Designing an antibody Fv against a helix-turn-helix regulator

The starting design is an antibody Fv that sits across two neighboring stretches of a helix-turn-helix transcriptional regulator from Alcaligenaceae. Every structure and binding outcome here is predicted rather than measured.

Target: MNVTHTAAAGRAFTGRGPVDAIRPEGLYRWKEFADRIPYSRETWRQRVNAGTAPKPAQQTGACTAWRGQDLLDWLADPMGYKAPSPETA

Starting design: VH: EVQLVESGGGLVQPGGSLRLSCAASGFTISDDVMHWVRQAPGKGLEWVASINPRFGNTYYADSVKGRFTISADTSKNTAYLQMNSLRAEDTAVYYCARTDLPSLGFWAMDYWGQGTLVTVSS VL: DIQMTQSPSSLSASVGDRVTITCRASQSIDLVLAWYQQKPGKAPKLLIYSASNLQSGVPSRFSGSRSGTDFTLTISSLQPEDFATYYCQQSFDLPLTFGEGTKVEIK

Here is the predicted structure of the unmutated complex.
Amino acid sequence: MNVTHTAAAGRAFTGRGPVDAIRPEGLYRWKEFADRIPYSRETWRQRVNAGTAPKPAQQTGACTAWRGQDLLDWLADPMGYKAPSPETA
Amino acid sequence: EVQLVESGGGLVQPGGSLRLSCAASGFTISDDVMHWVRQAPGKGLEWVASINPRFGNTYYADSVKGRFTISADTSKNTAYLQMNSLRAEDTAVYYCARTDLPSLGFWAMDYWGQGTLVTVSS
Amino acid sequence: DIQMTQSPSSLSASVGDRVTITCRASQSIDLVLAWYQQKPGKAPKLLIYSASNLQSGVPSRFSGSRSGTDFTLTISSLQPEDFATYYCQQSFDLPLTFGEGTKVEIK
Repeated sequence: MNVTHTAAAGRAFTGRGPVDAIRPEGLYRWKEFADRIPYSRETWRQRVNAGTAPKPAQQTGACTAWRGQDLLDWLADPMGYKAPSPETA
Repeated sequence: EVQLVESGGGLVQPGGSLRLSCAASGFTISDDVMHWVRQAPGKGLEWVASINPRFGNTYYADSVKGRFTISADTSKNTAYLQMNSLRAEDTAVYYCARTDLPSLGFWAMDYWGQGTLVTVSS
Repeated sequence: DIQMTQSPSSLSASVGDRVTITCRASQSIDLVLAWYQQKPGKAPKLLIYSASNLQSGVPSRFSGSRSGTDFTLTISSLQPEDFATYYCQQSFDLPLTFGEGTKVEIK
């Protein structure tokens, strides 16, 4: 919780607009970072599925979110990004 | 102030080699993507190669793959293009360019050098 | 490879004219298109990135737009310094590809 810049705890997400900055420790939904990406939502989904964009760090019912560090790593090399292989615990 | 200065161009015979340099100032190349783009006399622009020095990833146009090698020396803030097995169709002005990834997000090239001429002729 | 087809290849215009240049991608590239200006003997200069975002220091008479795979560069009122060749470029996929260029000449 200390690493997020979202609204107060316990509120439903209301479709917040773009954030001022992506922080490594933050969690972000598509609309919060999409202004940095000249892709459609469908292209982003396809690249996530192909492993050429980061997998979400959080996928709960109504909330899909990406870790800020993963977004920053992707933005540092969108053409060469490879998502880490899933780990088995 | 961002500056890119290419050097190393010249006249070379077919089959020869040249190494181009792109000295950067006003920014650190390890934060960006560096590109080489060429323009044959009277022709349009053709992408040649790119490098992301932070991760070491390199990318090449098919027309130069296996003959050209892009590299970077972050301690000298300089990108290089080693060109081997040169052909007449490689004759062009070679531009160095950068993408400021934090600002642009994608490979638009926001600063270009003035170019260096490579002529491959018998 | 993604082919970028520019039209027209050249045009003649007068100072003050509204000029439009079109670039068509051979497949969807979303908004991942840049526009460059190049004057004779000079390096290209970035005008617009991500289809419609004006690069810092570029005059507001330049604008970019998209309809599907058709991209348009518009100069609302042509100035003497705008006579140049213009290129579009996609970076949606490798290889990076440029349009063939549009030369804007004095009428």

Numbering runs sequentially along each chain. Binder residues are labeled VH or VL, and unlabeled ones belong to the target.

VH covers the stretch from W74 to G80. In CDR-H2, VH N52, N57 and Y59 make hydrogen bonds there, while VH F55 rests against A76 and D77. In CDR-H3, VH F106 reaches across to I37, P38 and Y39. VL takes that second loop and the helix after it: VL D30 hydrogen bonds to S40 and T43, VL F92 lies against Y39 and T43, and VL D93 forms a salt bridge with R47. This design is our first lead.

Trial 1 combines VH N57D and W107S with VL S50V and D93R. Honestly, the prediction looks like a big step backward. No reliable pose emerges. Charge repulsion is a plausible contributor, since VH D57 would face D77 and VL R93 would face R47, but no mutation is tested alone.

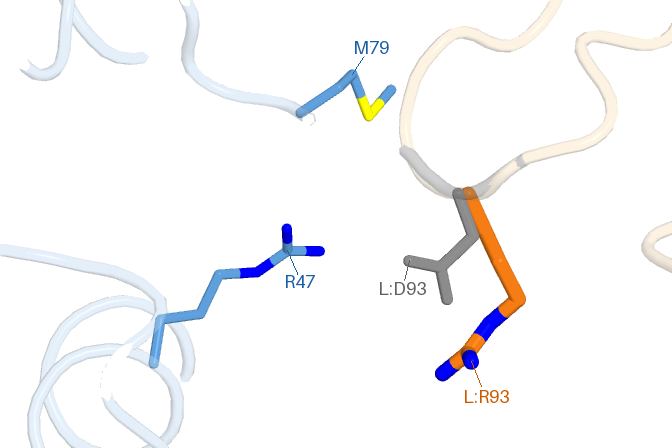
VL D93R near R47 and M79, overlaid on the earlier pose, with the old side chain gray, the new one orange and target residues blue. In every panel, a dashed line is a polar contact in that particular model; some don't hold up in repeat predictions, and the text doesn't count them.

Trial 2 makes VL F92L. The binder's predicted hold on the target is weaker. Leucine still touches Y39, but the contact with T43 and the backbone hydrogen bond to R47 are gone. The larger ring probably fills this space better and steadies the loop.

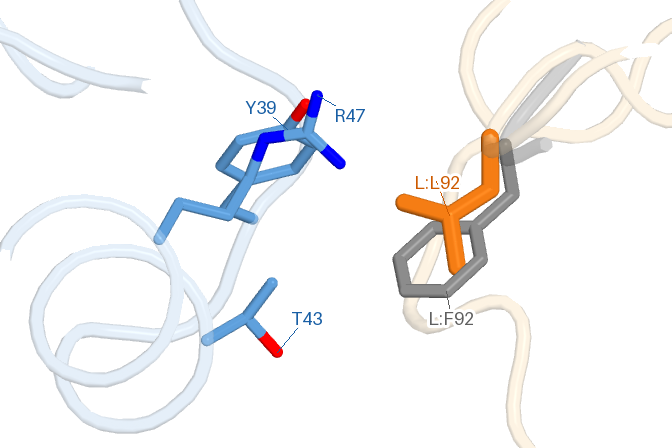
VL F92L with Y39, T43 and R47.

Trial 3 tests VH N57R. The variant is predicted to bind more strongly than the current lead. A hydrogen bond to D77 becomes a salt bridge, and the longer side chain also lies against G80. A positive charge seems well suited to this acidic spot. The variant becomes the lead.

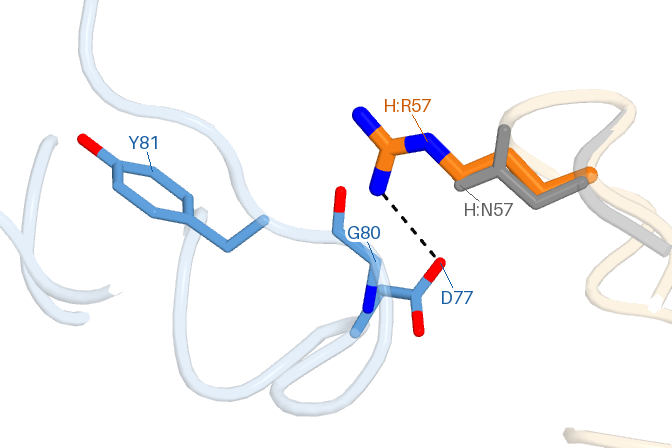
VH N57R with D77, G80 and Y81.

Trial 4 combines VH Y59K and W107F with VL D30L and F92L. With these, the binder is expected to grip much worse. The pose is too uncertain to read. VL F92L has already hurt alone, and leucine at VL 30 cannot make aspartate's side-chain hydrogen bonds, so there are several suspects.

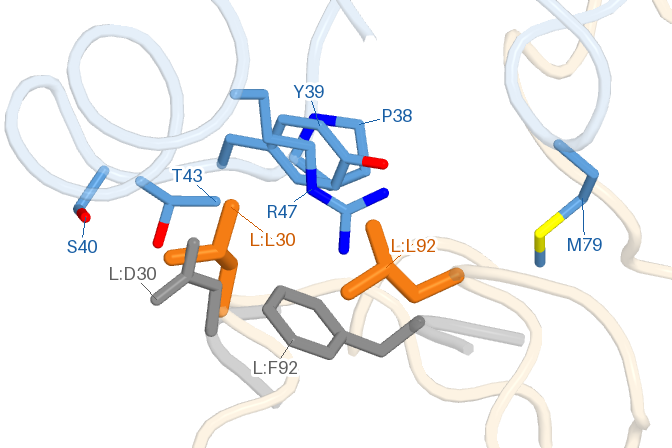
VL D30L and F92L overlaid on the earlier pose, near Y39, S40, T43 and R47.

Trial 5 makes VH F55Y with VL S91Y, D93N and L96P. This mutant looks like a step backward in the prediction. VH Y55 keeps its contacts with A76 and D77, and VL N93 trades the R47 salt bridge for a hydrogen bond. Elsewhere, VH F106 leaves I37 and VL L31 loses its backbone hydrogen bond to P38, while VH L101 gains P78. These shifts don't single out a cause.

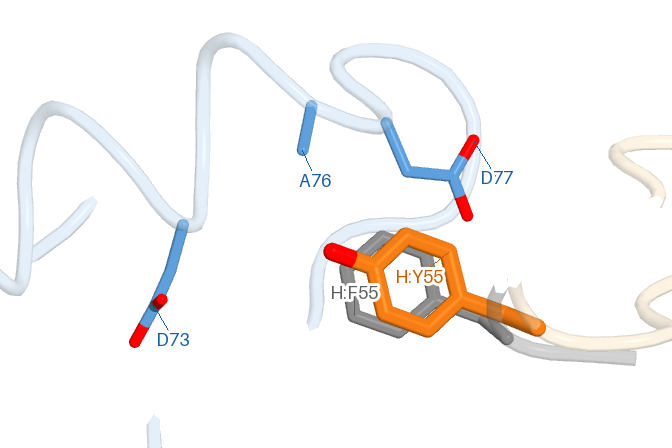
VH F55Y with D73, A76 and D77.

Trial 6 combines VH R57Y and Y59L with VL S50G and D93T. The modeled hold on the target is far weaker. There is no dependable pose, but the VH mutations remove both the charge and the hydroxyl that engage D77, which may account for part of the loss.

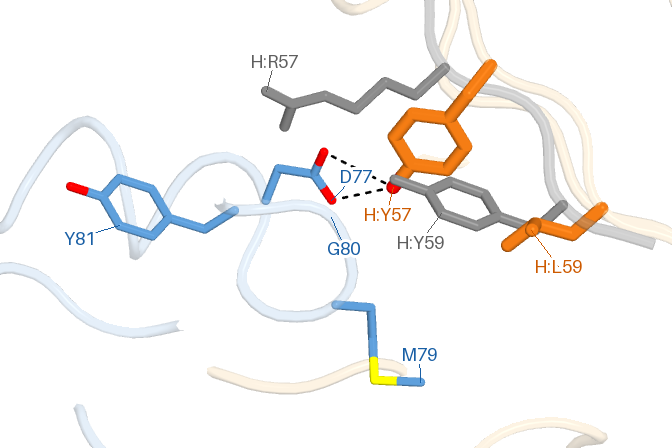
VH R57Y and Y59L with D77, M79 and G80.

Trial 7 tests VL D30F. Predicted binding falls far below that of the current lead. Phenylalanine lies against P38 and Y39 but gives up the hydrogen bonds to S40 and T43, and neighboring VL L31 loses its backbone bond to P38. This spot, where the target's loop enters a helix, seems to need a small hydrogen-bonding partner more than extra hydrophobic surface.

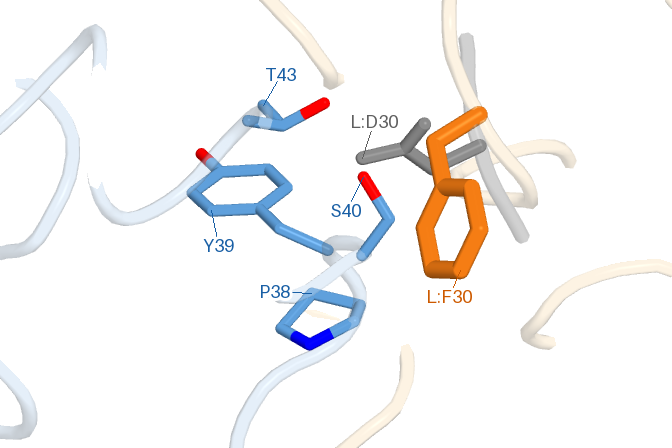
VL D30F with P38, Y39, S40 and T43.

Trial 8 makes VH F106W with VL S91D, F92I and D93E. The binder is predicted to grip much worse. VH W106 keeps most of the old contacts but loses Y39. VL I92 retains only Y39, just as leucine did, and VL E93 fails to pair with R47 despite its charge. Losing hold of that helix may matter, though the effects can't be separated.

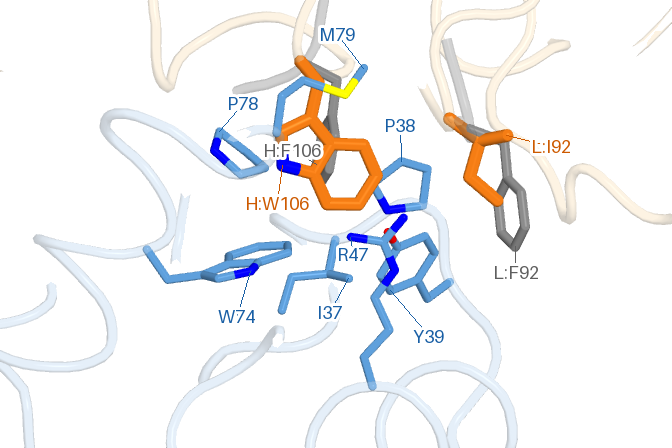
VH F106W and VL F92I with P38, Y39, R47, W74 and P78.

Trial 9 tests VH F55D. The prediction here is a large step backward. A ring that covered A76 and D77 becomes a negative charge close to D77, and VH N52 also loses contact with that residue. Repulsion and lost packing are the likely causes.

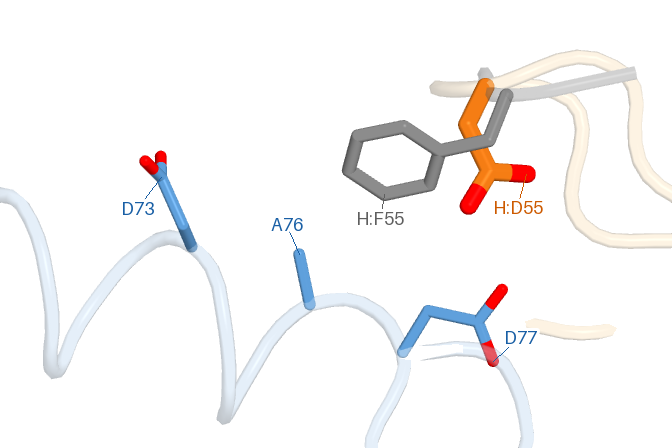
VH F55D with D73, A76 and D77.

Trial 10 combines VH D100N, L104A, F106M and W107L. The computed hold on the target is stronger. CDR-H3 rearranges its contacts: VH M106 has no stable partner, VH L107 takes over P38 and Y39, and VH A104 meets R36. VH N100, like the aspartate before it, makes no lasting contact. VH V33 now covers M79 and VH L101 gains P78, although VH N52 and Y59 let go of D77. Smaller side chains may let the loop settle better as a whole. All four mutations carry forward.

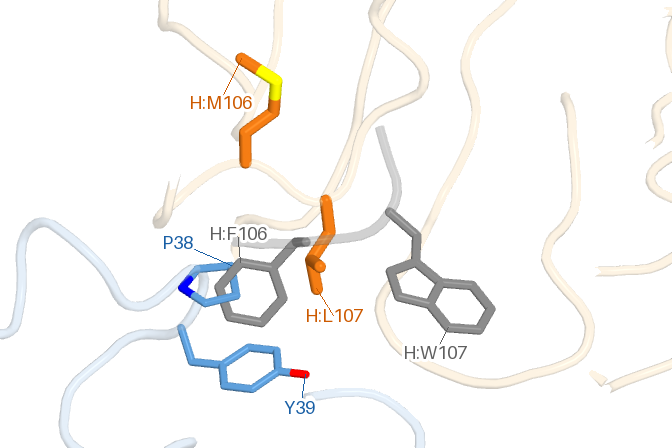
VH F106M and W107L with P38 and Y39, the old binder overlaid on the new pose.

Trial 11 tests VH A104S. The variant is predicted to bind about as strongly as the current lead. Serine only grazes D35 and R36, where alanine rested on R36, and VH R57 picks up a hydrogen bond to the G80 backbone. Either small residue seems acceptable, and the lead keeps alanine.

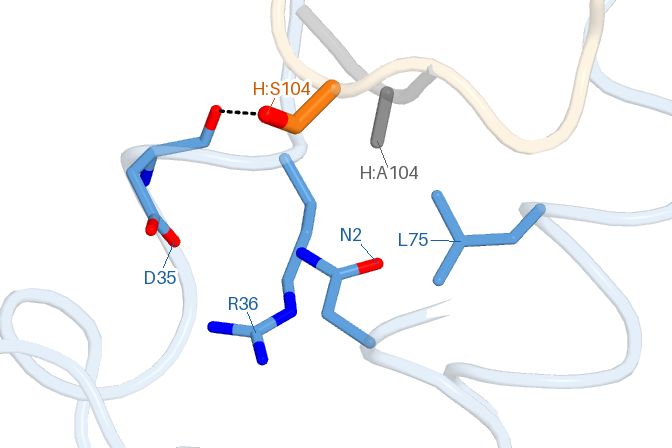
VH A104S with D35 and R36.

Trial 12 makes VH F55Y and L101T with VL D30E and L94V. The expected grip is much worse, and no trustworthy pose is found. The shorter residues at VH 101 and VL 94 might lose their packing on A76, P78 and M79, while glutamate might overreach S40 and T43. These remain guesses.

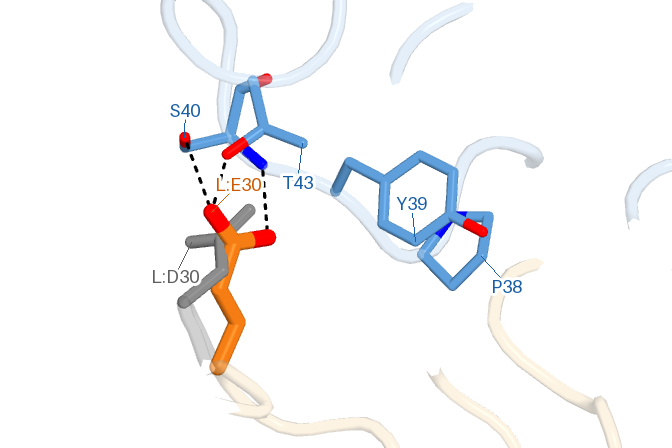
VL D30E with Y39, S40 and T43.

Trial 13 tests VL D93T. Honestly, the prediction looks like a wash. The salt bridge to R47 disappears, and threonine finds no steady partner. Exposed salt bridges often contribute little because water competes for both charges, which may be the case here. The lead stays as it is.

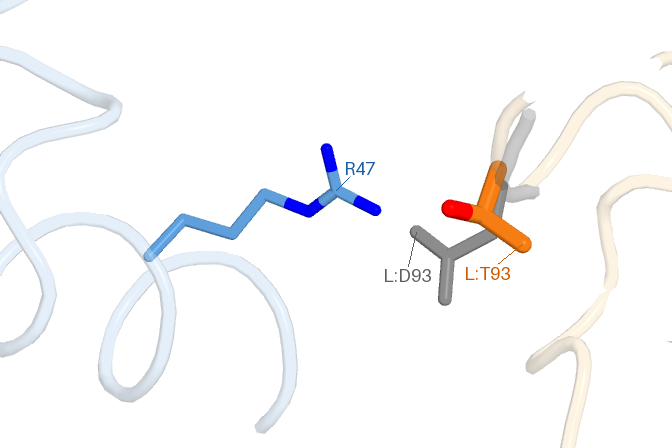
VL D93T with R47.

Trial 14 combines VH R54N and L101Q with VL D30S and L94E. The predicted hold is far weaker. The pose shifts, with VH L107 moving from P38 and Y39 to M79, which VH V33 loses and VL E94 only brushes. VL S30 still hydrogen bonds to T43 and the S40 backbone, and VH Q101 bonds to the A76 backbone but leaves P78. Polar replacements for the two leucines may be disrupting the hydrophobic packing.

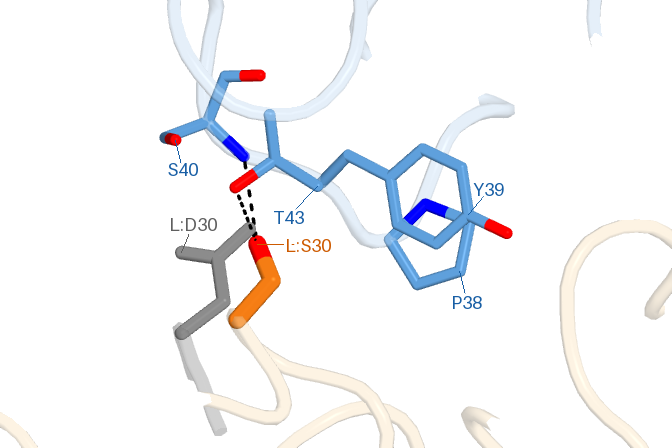
VL D30S with Y39, S40 and T43.

Trial 15 makes VH Y59F and P102G with VL L31Y and D93T. The variant is predicted to bind more strongly than the current lead. VL L31 had no stable contact by this point, whereas tyrosine lies along P38, Y39 and S40 and hydrogen bonds to the Y39 backbone. VH F59 gives up a hydrogen bond to G80 but packs against it and M79, and VH M106 gains L75 and P78. Neither VH G102 nor VL T93 holds a contact. The added packing is a plausible explanation, though no single mutation can take the credit. All four enter the lead.

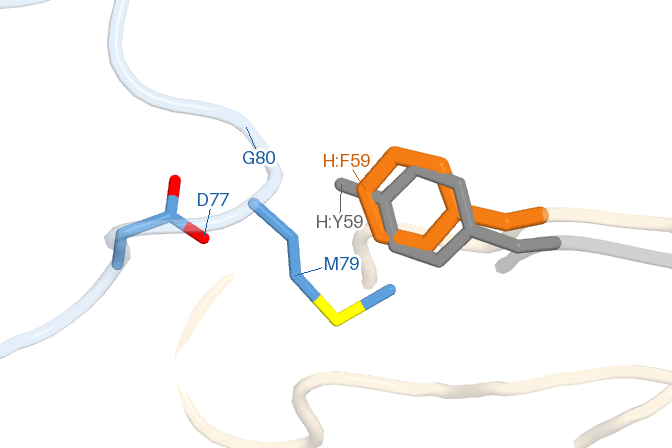
VH Y59F with D77, M79 and G80.

Trial 16 combines VH F59N and L107V with VL D30N and F92R. The binder's modeled grip is much worse, with no clear pose to inspect. The VH mutations shrink side chains that cover M79, P38 and Y39, and VL R92 would bring a positive charge near R47. Any of these could contribute.

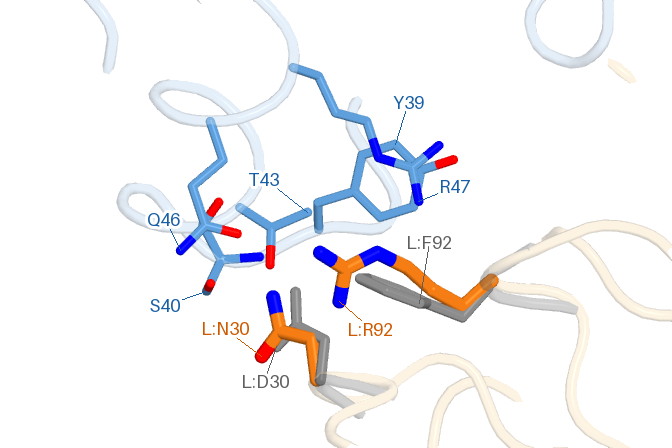
VL D30N and F92R overlaid on the earlier pose, near S40, T43 and R47.

Trial 17 makes VH R57L and F59P with VL D30S and L94Y. The prediction is a big step backward, and the pose is unresolved. Leucine cannot keep the D77 salt bridge, and proline may distort the strand at VH 59, but the individual effects are unknown.

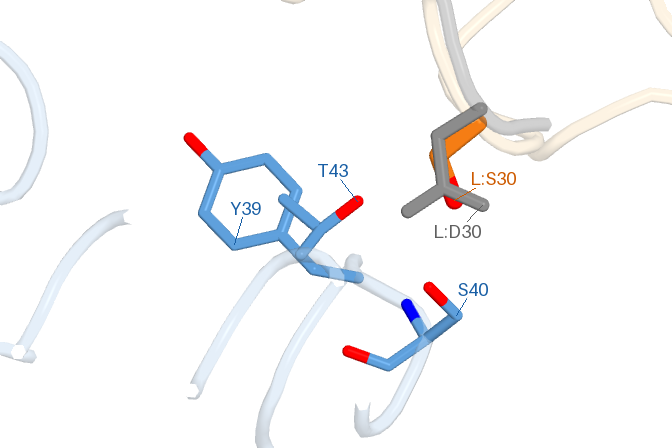
VL D30S overlaid on the earlier pose, near Y39, S40 and T43.

The best design is the one from trial 15, which has a confidently modeled interface and is predicted to bind far better than the start. It carries VH N57R, Y59F, D100N, P102G, L104A, F106M and W107L, plus VL L31Y and D93T.

Best design: VH: EVQLVESGGGLVQPGGSLRLSCAASGFTISDDVMHWVRQAPGKGLEWVASINPRFGRTFYADSVKGRFTISADTSKNTAYLQMNSLRAEDTAVYYCARTNLGSAGMLAMDYWGQGTLVTVSS VL: DIQMTQSPSSLSASVGDRVTITCRASQSIDYVLAWYQQKPGKAPKLLIYSASNLQSGVPSRFSGSRSGTDFTLTISSLQPEDFATYYCQQSFTLPLTFGEGTKVEIK

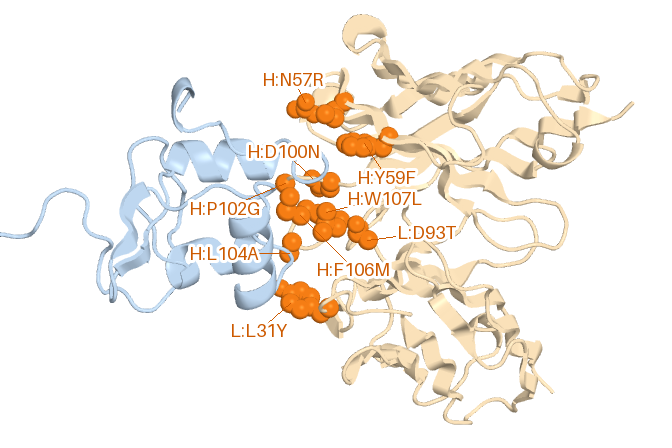
The whole final complex, with the target pale blue, the binder pale orange and side chains that differ from the start as orange spheres.

So what does this target want? Around D77, the predictions favor arginine at VH 57 and a ring at VH 55, with VH N52 supplying hydrogen bonds. At S40 and T43 they favor aspartate at VL 30, with phenylalanine at VL 92 against the helix. Every variant replacing either of those two fares worse, though only D30F and F92L are tested alone.

Between these sites, the predictions favor hydrophobic cover: VH L101, M106 and L107 over P78 and its surroundings, VH V33, VH F59 and VL L94 around M79, and VL Y31 and V32 along the loop containing Y39. That evidence comes from combined mutations and modeled contacts, so it is less certain for any one position. VH 104 accepts alanine or serine, and the salt bridge from VL 93 appears dispensable. The predictions argue against negative charge beside D77, a bulky hydrophobe at VL 30 and a smaller side chain at VL 92.